Designing a minibinder against the biofilm growth-associated repressor

A lone tryptophan sits near the beginning of the target, the biofilm growth-associated repressor from Pseudomonadota. Its broad ring marks one end of a long, mostly helical site rich in alanine and leucine.

Target sequence: MMAWSAAAEMLCERATEVADLLKLVANEQRLLLLCRLREGEASVGELVGLCDLSQSSVSQHLSKMREGGLVQTRREATTIYYSMANPHVDALMEFLCSRFGRTEEHI

Starting minibinder, 87 residues: SNLTRGERMIAAALEVGFKALYRDLVRIALEEEGMSREEAKEFLRRVYRKFLKIIEEDLRETGNVRLAQLARKALREAFEEAMRMLS

In silico complex, binder last:
Amino acid sequence: MMAWSAAAEMLCERATEVADLLKLVANEQRLLLLCRLREGEASVGELVGLCDLSQSSVSQHLSKMREGGLVQTRREATTIYYSMANPHVDALMEFLCSRFGRTEEHI
Amino acid sequence: SNLTRGERMIAAALEVGFKALYRDLVRIALEEEGMSREEAKEFLRRVYRKFLKIIEEDLRETGNVRLAQLARKALREAFEEAMRMLS
């Protein structure tokens, strides 16, 4: 009869972390922002024009993604720049952005 | 009626994510843990049930029926592919 390993149990316990990551990625506007951030860091002001969203909405999405570990921040004087922080998400976004192109104009 | 472009992009993200996860789980079960094929199949079924529960909980919290449908479909396809690899 088969045995359940400690590694198998640990991966089952990590399922919530994977689901939370996927929840953050599974949003049309956050996907658009992530596609832009793959091209280099950006401030909130640089991102606002991409999504046809208010600055407060963009900031809210970025805050959620930062809290989830998808993006990170760097402060320069009074400006905060966001960049990709998760290499697995970066790889996923490489595939998605390639498959759907520069989707900011069609989302 | 049909999926929007944004919904197709979300579906693709879920599909890629679950397929990558399950491919890693198969590799870990066989190569790192030394599980038999039958042990690996039971491991994959337990992970599948755990993800279904997580999807159901997210649906209850958010009411997002379309996301739950896309997630369940992507999860099932990844699980079935992994099970075929173990056949």

In the starting design, binder helix 1 lies against target Leu11, Leu22, Ala26, Leu96 and Phe100, while helix 2 follows the target from Trp4 to Lys23. All structures and effects on binding here are computed, not measured. Every mutation is in the binder, and each variant is compared with the working design, the best one so far.

Q: Would Leu67 to Lys hurt the binder's predicted grip on the target?

A: No, it would improve the modelled grip greatly. On helix 3, leucine only grazes target Ala26. Lysine rests against it and hydrogen bonds to the backbone of target Lys23 and Ala26, which probably outweighs the like charge of nearby target Arg30. Lys67 joins the working design.

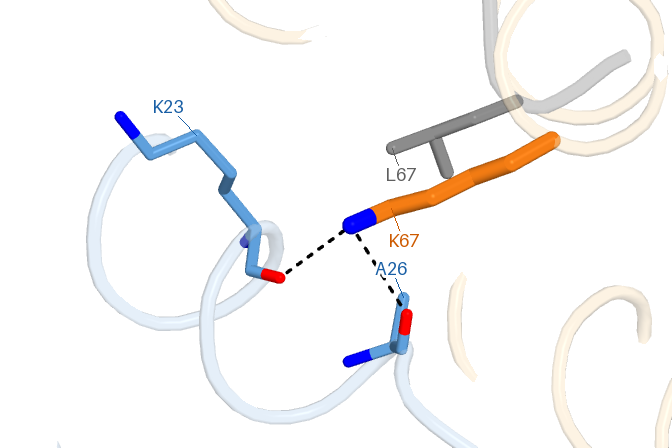
Leu67 to Lys, with the old side chain gray, the new one orange, and target Lys23 and Ala26 blue. These views use one predicted model apiece and draw its polar contacts as dashes; only those that persist from model to model count as bonds in the text.

Q: Do you think Gly6 to Gln with Glu38 to Phe pushes predicted affinity up or down?

A: Down. On helix 1, Gln6 leans on target Glu28, which glycine hardly reaches, while position 38 on helix 2 has no lasting target contact either way. These contacts do not explain the loss, and neither mutation is kept.

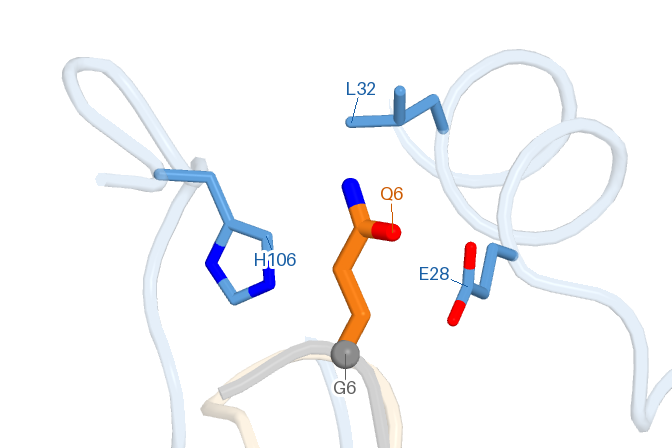
Gly6 to Gln, near target Glu28, Leu32 and His106.

Q: Does Met35 to Phe strengthen predicted binding?

A: Yes, computed binding is stronger. In the loop after helix 1, methionine just brushes target Ala8, whereas phenylalanine settles against target Met2 and Ala8. The ring seems to cover this nonpolar patch better, and Phe35 is kept.

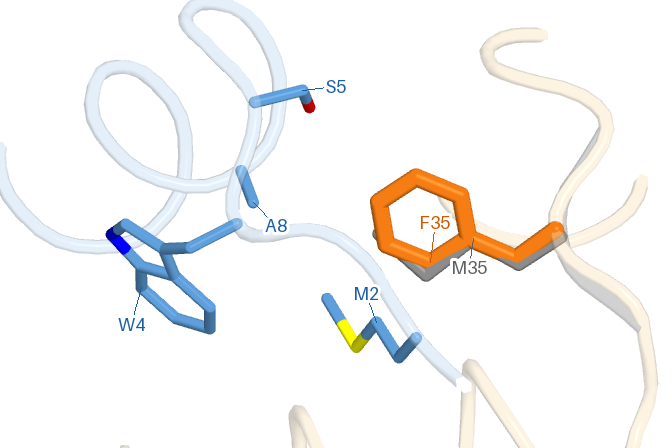
Met35 to Phe, with target Met2, Trp4 and Ala8.

Q: Would Arg8 to Leu with Ile28 to Val tighten the modelled grip?

A: No, it stays roughly where it was. On helix 1, Leu8 largely gives up arginine's contact with target Phe100, while the smaller Val28 still reaches target Leu11. Binder Phe35 picks up target Trp4 and Leu11, perhaps compensating. The working design is unchanged.

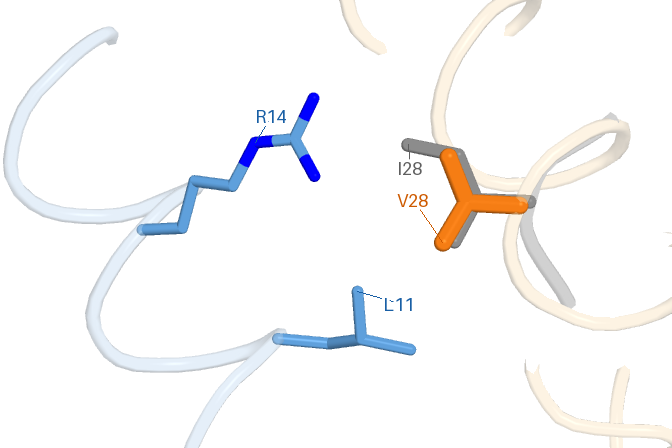
Ile28 to Val, beside target Leu11 and Arg14.

Q: Would Met9 to Leu with Lys67 to Gln hurt the predicted grip?

A: Yes, binding is expected to weaken sharply. Met9 on helix 1 nestles among target Leu31, Leu96 and Phe100, and Lys67 bonds to the target backbone. The variant cannot be placed reliably, so its contacts are unknown and neither mutation can be blamed alone. Both are dropped.

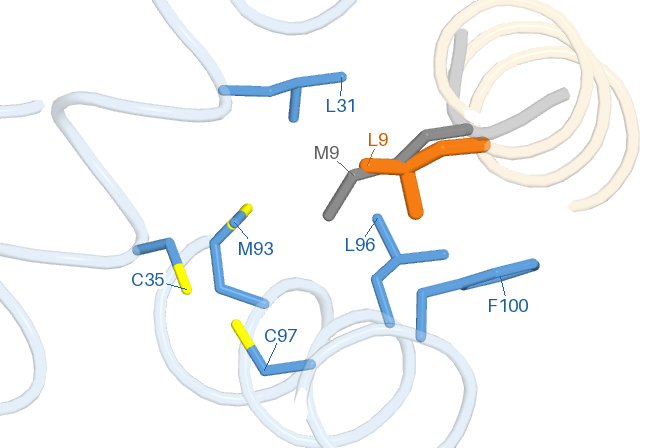
Met9 to Leu, among target Leu31, Leu96 and Phe100.

Q: Which way would you expect Met9 to Ile with Ile10 to Tyr to move affinity?

A: Far down, in the prediction. Ile9 keeps target Leu31 and Phe100 but trades target Leu96 for Glu28. Next door, Ile10 spans target Ala26, Asn27 and Glu28, whereas tyrosine retains only Ala26. Either change could be responsible, and the pair is set aside.

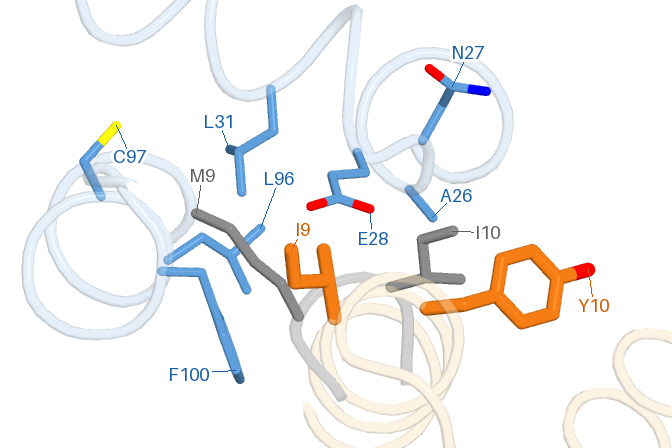
Met9 to Ile and Ile10 to Tyr, with target Ala26, Glu28, Leu31 and Phe100.

Q: Does Ile10 to Tyr alone strengthen predicted binding?

A: No, computed binding gets much weaker, and no dependable bound arrangement emerges. Tyrosine alone is therefore enough to cause a large loss. Its long ring may fit poorly where compact isoleucine meets target Ala26, Asn27 and Glu28. Ile10 stays.

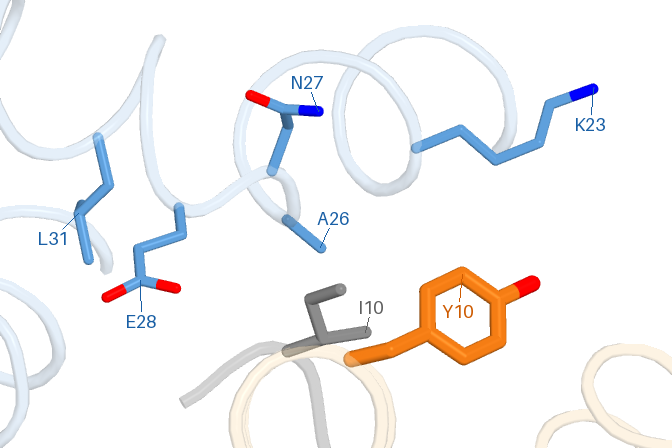
Ile10 to Tyr, near target Ala26, Asn27 and Glu28.

Q: Would Leu21 to Trp strengthen the modelled grip?

A: No, it weakens that grip severely. Both side chains reach from helix 1 to target Ala15 and Val18, but with tryptophan, binder Leu25 loses target Ala15 and helix 2 gains contacts. The bulky ring may disturb how the helices sit, so Leu21 remains.

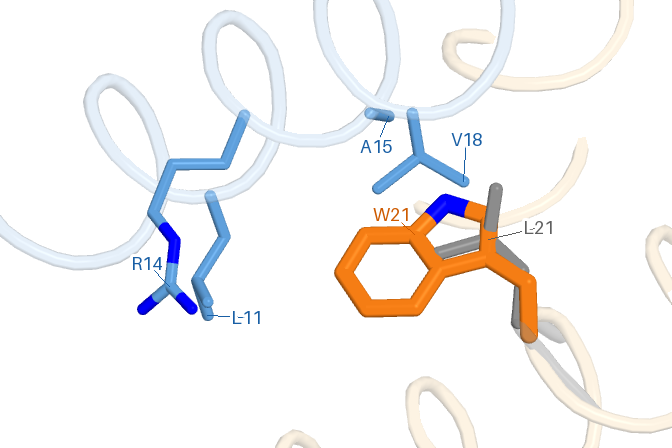
Leu21 to Trp, with target Leu11, Ala15 and Val18.

Q: Would Ile10 to Leu with Val47 to His hurt the predicted grip?

A: Yes, badly. Ile10 lies against target Ala26 through Glu28, and Val47 on helix 2 skims target Cys12 and Ala15, but the variant has no trustworthy placement. Altered branching at 10 or a polar ring at 47 could be the cause. Neither is kept.

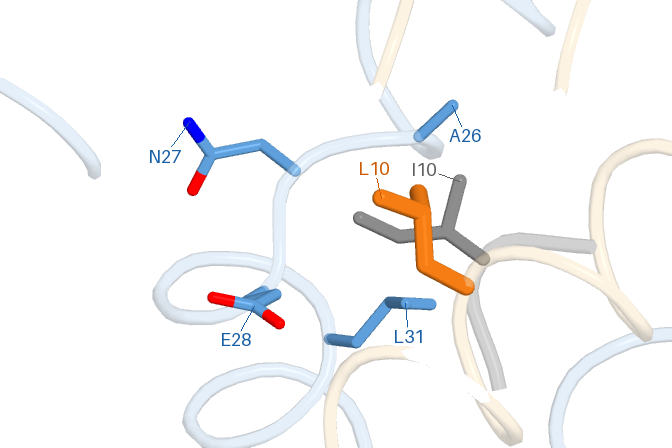
Ile10 to Leu, beside target Ala26, Asn27 and Glu28.

Q: In your view, does Glu39 to Met with Arg46 to Thr push predicted affinity up or down?

A: Neither direction, it seems. Both helix 2 positions keep their partners, target Met2 for 39 and target Trp4 for 46, which suggests that these contacts do not depend on charge. The working design stays as it is.

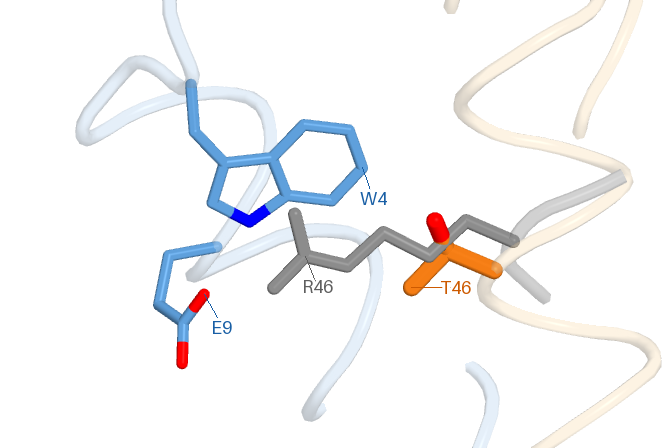
Arg46 to Thr, near target Trp4 and Glu9.

Q: Does Ala13 to Gly with Phe35 to Ile strengthen predicted binding?

A: No, modelled binding is far weaker, with no reliable complex to inspect. Glycine removes the methyl group that meets target Leu96 and may loosen helix 1, while isoleucine replaces the ring lying on target Met2 and Ala8. Their effects cannot be separated, and both are discarded.

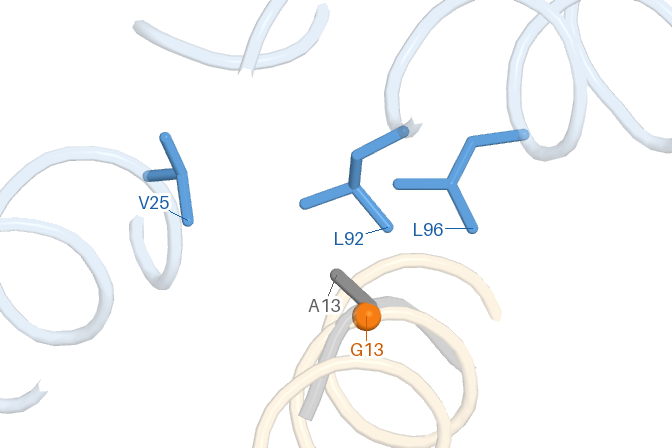
Ala13 to Gly, with target Val25, Leu92 and Leu96.

Q: Would Met9 to His strengthen the computed grip?

A: No, it weakens that grip greatly. Histidine keeps target Phe100 but loses target Leu31 and Leu96, and binder Arg5 loses its hydrogen bond to the backbone of target Phe100. A rigid, polar ring seems ill suited to this oily pocket. Met9 stays.

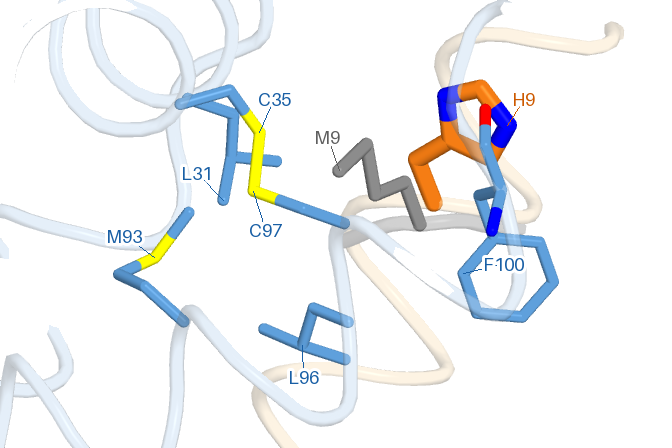
Met9 to His, among target Leu31, Leu96 and Phe100.

Q: Would Leu14 to Tyr with Phe43 to Leu hurt the predicted grip?

A: No, it would improve it. On helix 1, Tyr14 keeps leucine's contact with target Ala26 and adds target Leu22. On helix 2, Leu43 holds target Trp4, Leu11 and Cys12 but releases Met2 and Ala8. Binder Glu61 also loses a salt bridge to target Lys23. Wider coverage at 14 or less bulk at 43 might explain the gain, and both carry forward.

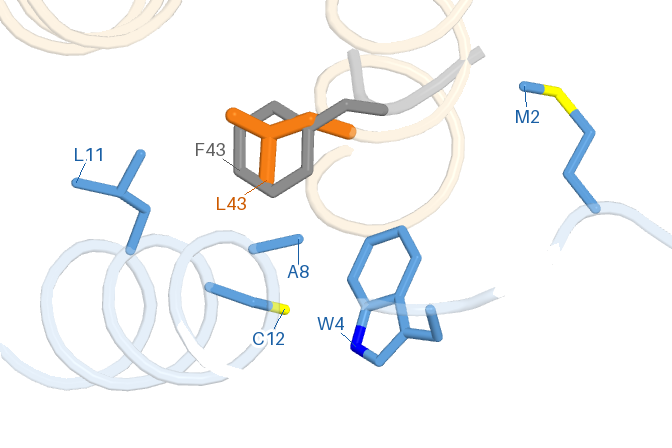
Phe43 to Leu, with target Trp4, Leu11 and Cys12.

Q: Would you say Phe35 to Met with Arg46 to His raises or lowers predicted affinity?

A: Apparently neither. In this background, methionine and phenylalanine both meet target Ala7 and Ala8, while His46 keeps target Trp4 and adds Cys12. The ring at 35 may matter less now, or histidine may offset its loss. Phe35 and Arg46 remain.

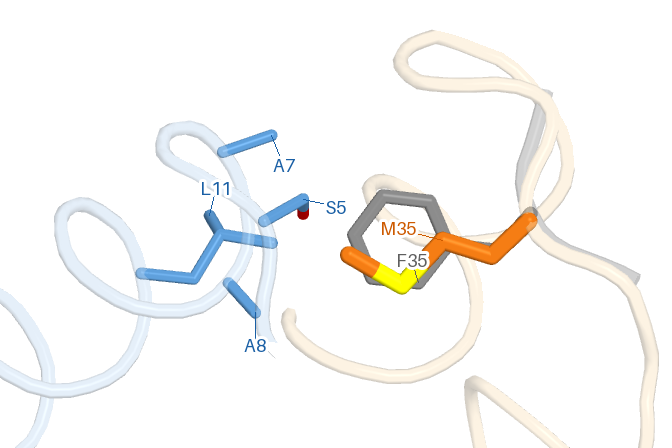
Phe35 to Met, near target Ala7, Ala8 and Leu11.

Q: Does Arg5 to Tyr strengthen predicted binding?

A: No, it stays about the same. Early in helix 1, arginine hydrogen bonds to the backbone of target Phe100 and Gly101 and touches target Thr103. Tyrosine keeps the Phe100 bond and rests on target Phe100 and His106, seemingly an even trade. Arg5 is retained.

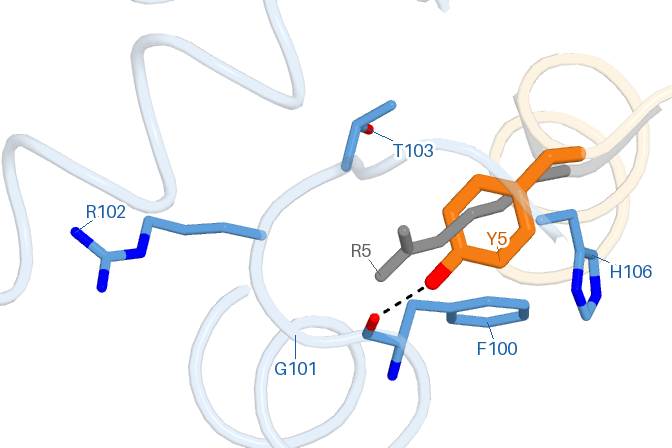
Arg5 to Tyr, with target Phe100, Gly101 and His106.

Q: Would Arg8 to Gln with Lys67 to Gly tighten the modelled grip?

A: No, it loosens it. Gln8 still meets target Phe100, but glycine loses lysine's hold on target Lys23 and Ala26. The missing hydrogen bonds are the likelier cause, although this pair cannot prove it. Neither mutation is kept.

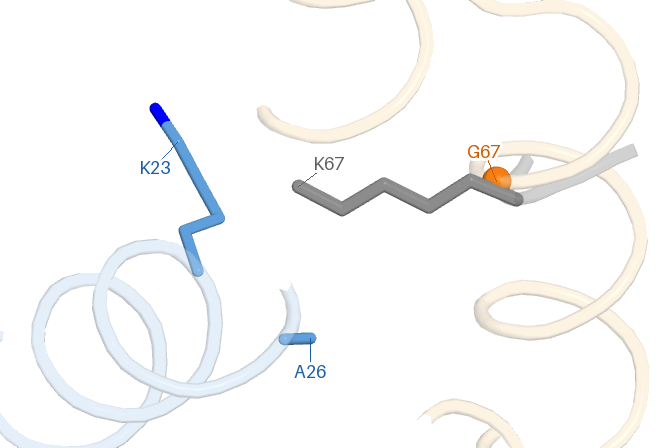
Lys67 to Gly, beside target Lys23 and Ala26.

Q: Would Phe18 to Leu with Phe51 to Ile hurt the predicted grip?

A: No, binding is expected to improve. Leu18 on helix 1 preserves the contact with target Leu22, and Ile51 on helix 2 keeps target Ala19 while leaving Ala15. Binder Ile54 gains target Thr16, and binder Ile10 loses target Asn27. Smaller side chains may let the helices seat more comfortably. Both enter the working design.

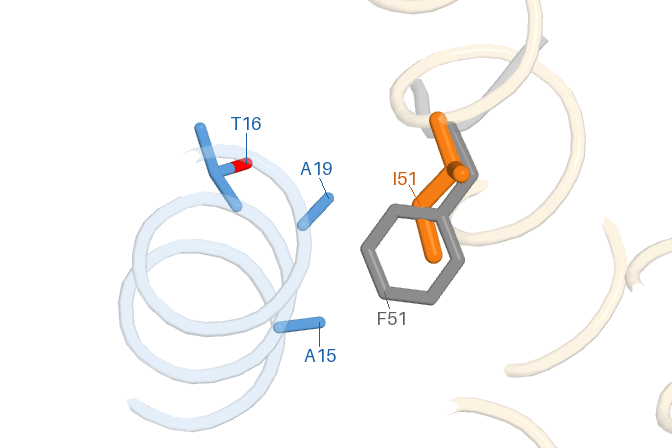
Phe51 to Ile, with target Ala15, Thr16 and Ala19.

Q: Do you expect Ala13 to Met to push affinity up or down?

A: Down, by the prediction. Alanine now sits just within reach of target Leu22, Val25, Leu92 and Leu96, while methionine presses on target Leu22, Ala26, Leu92 and Leu96. The added contact may amount to crowding, and Ala13 stays.

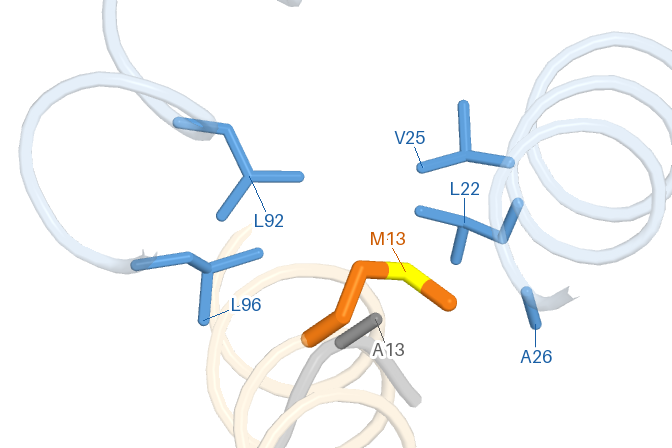
Ala13 to Met, among target Leu22, Ala26, Leu92 and Leu96.

Q: Does Met9 to Ile alone strengthen predicted binding?

A: No, computed binding holds about level. Isoleucine again keeps target Leu31 and Phe100 and exchanges target Leu96 for Glu28, while binder Arg5 gains a possibly compensating salt bridge to target Glu28. This further implicates Tyr10 in the earlier pair, though the background has changed. Met9 is retained.

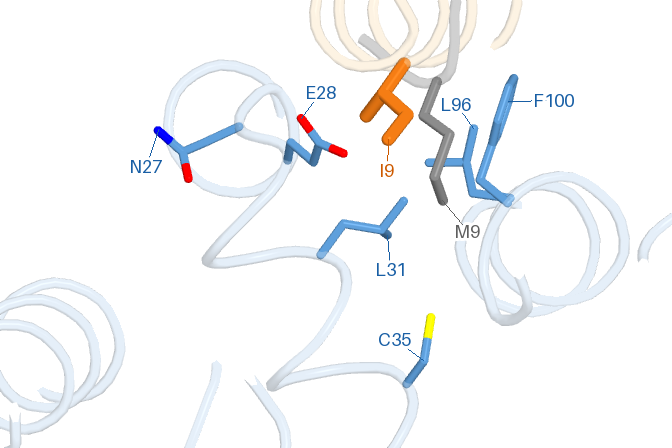
Met9 to Ile, with target Glu28, Leu31, Leu96 and Phe100.

The best design overall combines Leu14 to Tyr, Phe18 to Leu, Met35 to Phe, Phe43 to Leu, Phe51 to Ile and Leu67 to Lys. It is predicted to bind far better than the start, with a confidently modelled interface.

Final sequence: SNLTRGERMIAAAYEVGLKALYRDLVRIALEEEGFSREEAKELLRRVYRKILKIIEEDLRETGNVRKAQLARKALREAFEEAMRMLS

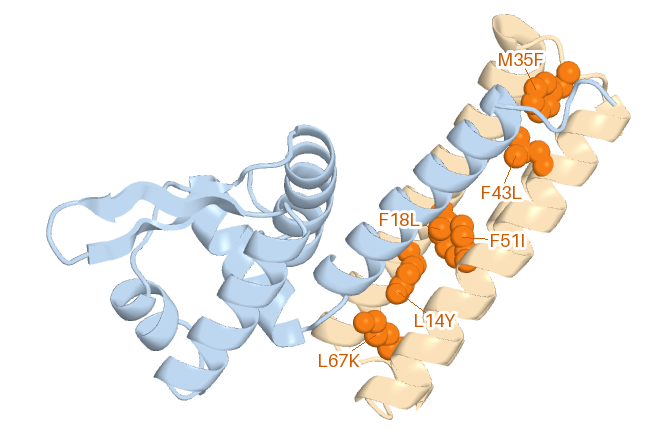
The final complex, with the target pale blue, the binder pale orange and side chains that differ from the start as orange spheres.

The predictions favor a long, mostly nonpolar binder face with carefully sized side chains. On helix 1, that means methionine or isoleucine at 9 against target Leu31 and Phe100, isoleucine at 10 against target Ala26, alanine at 13, and leucine at 21 against target Ala15 and Val18. Tyr14 with Leu43, and Leu18 with Ile51, are favored as pairs along the stretch from target Trp4 to Ala26. Phenylalanine at 35 suits the patch around target Ala8, and lysine at 67 supplies hydrogen bonds to the backbone of target Lys23 and Ala26.

Binder positions 5, 39 and 46 appear more forgiving. The changes to avoid, by these predictions, are histidine at 9, tyrosine at 10, methionine at 13, tryptophan at 21 and probably the loss of Lys67. Against this target's alanines and leucines, fit appears to matter more than bulk.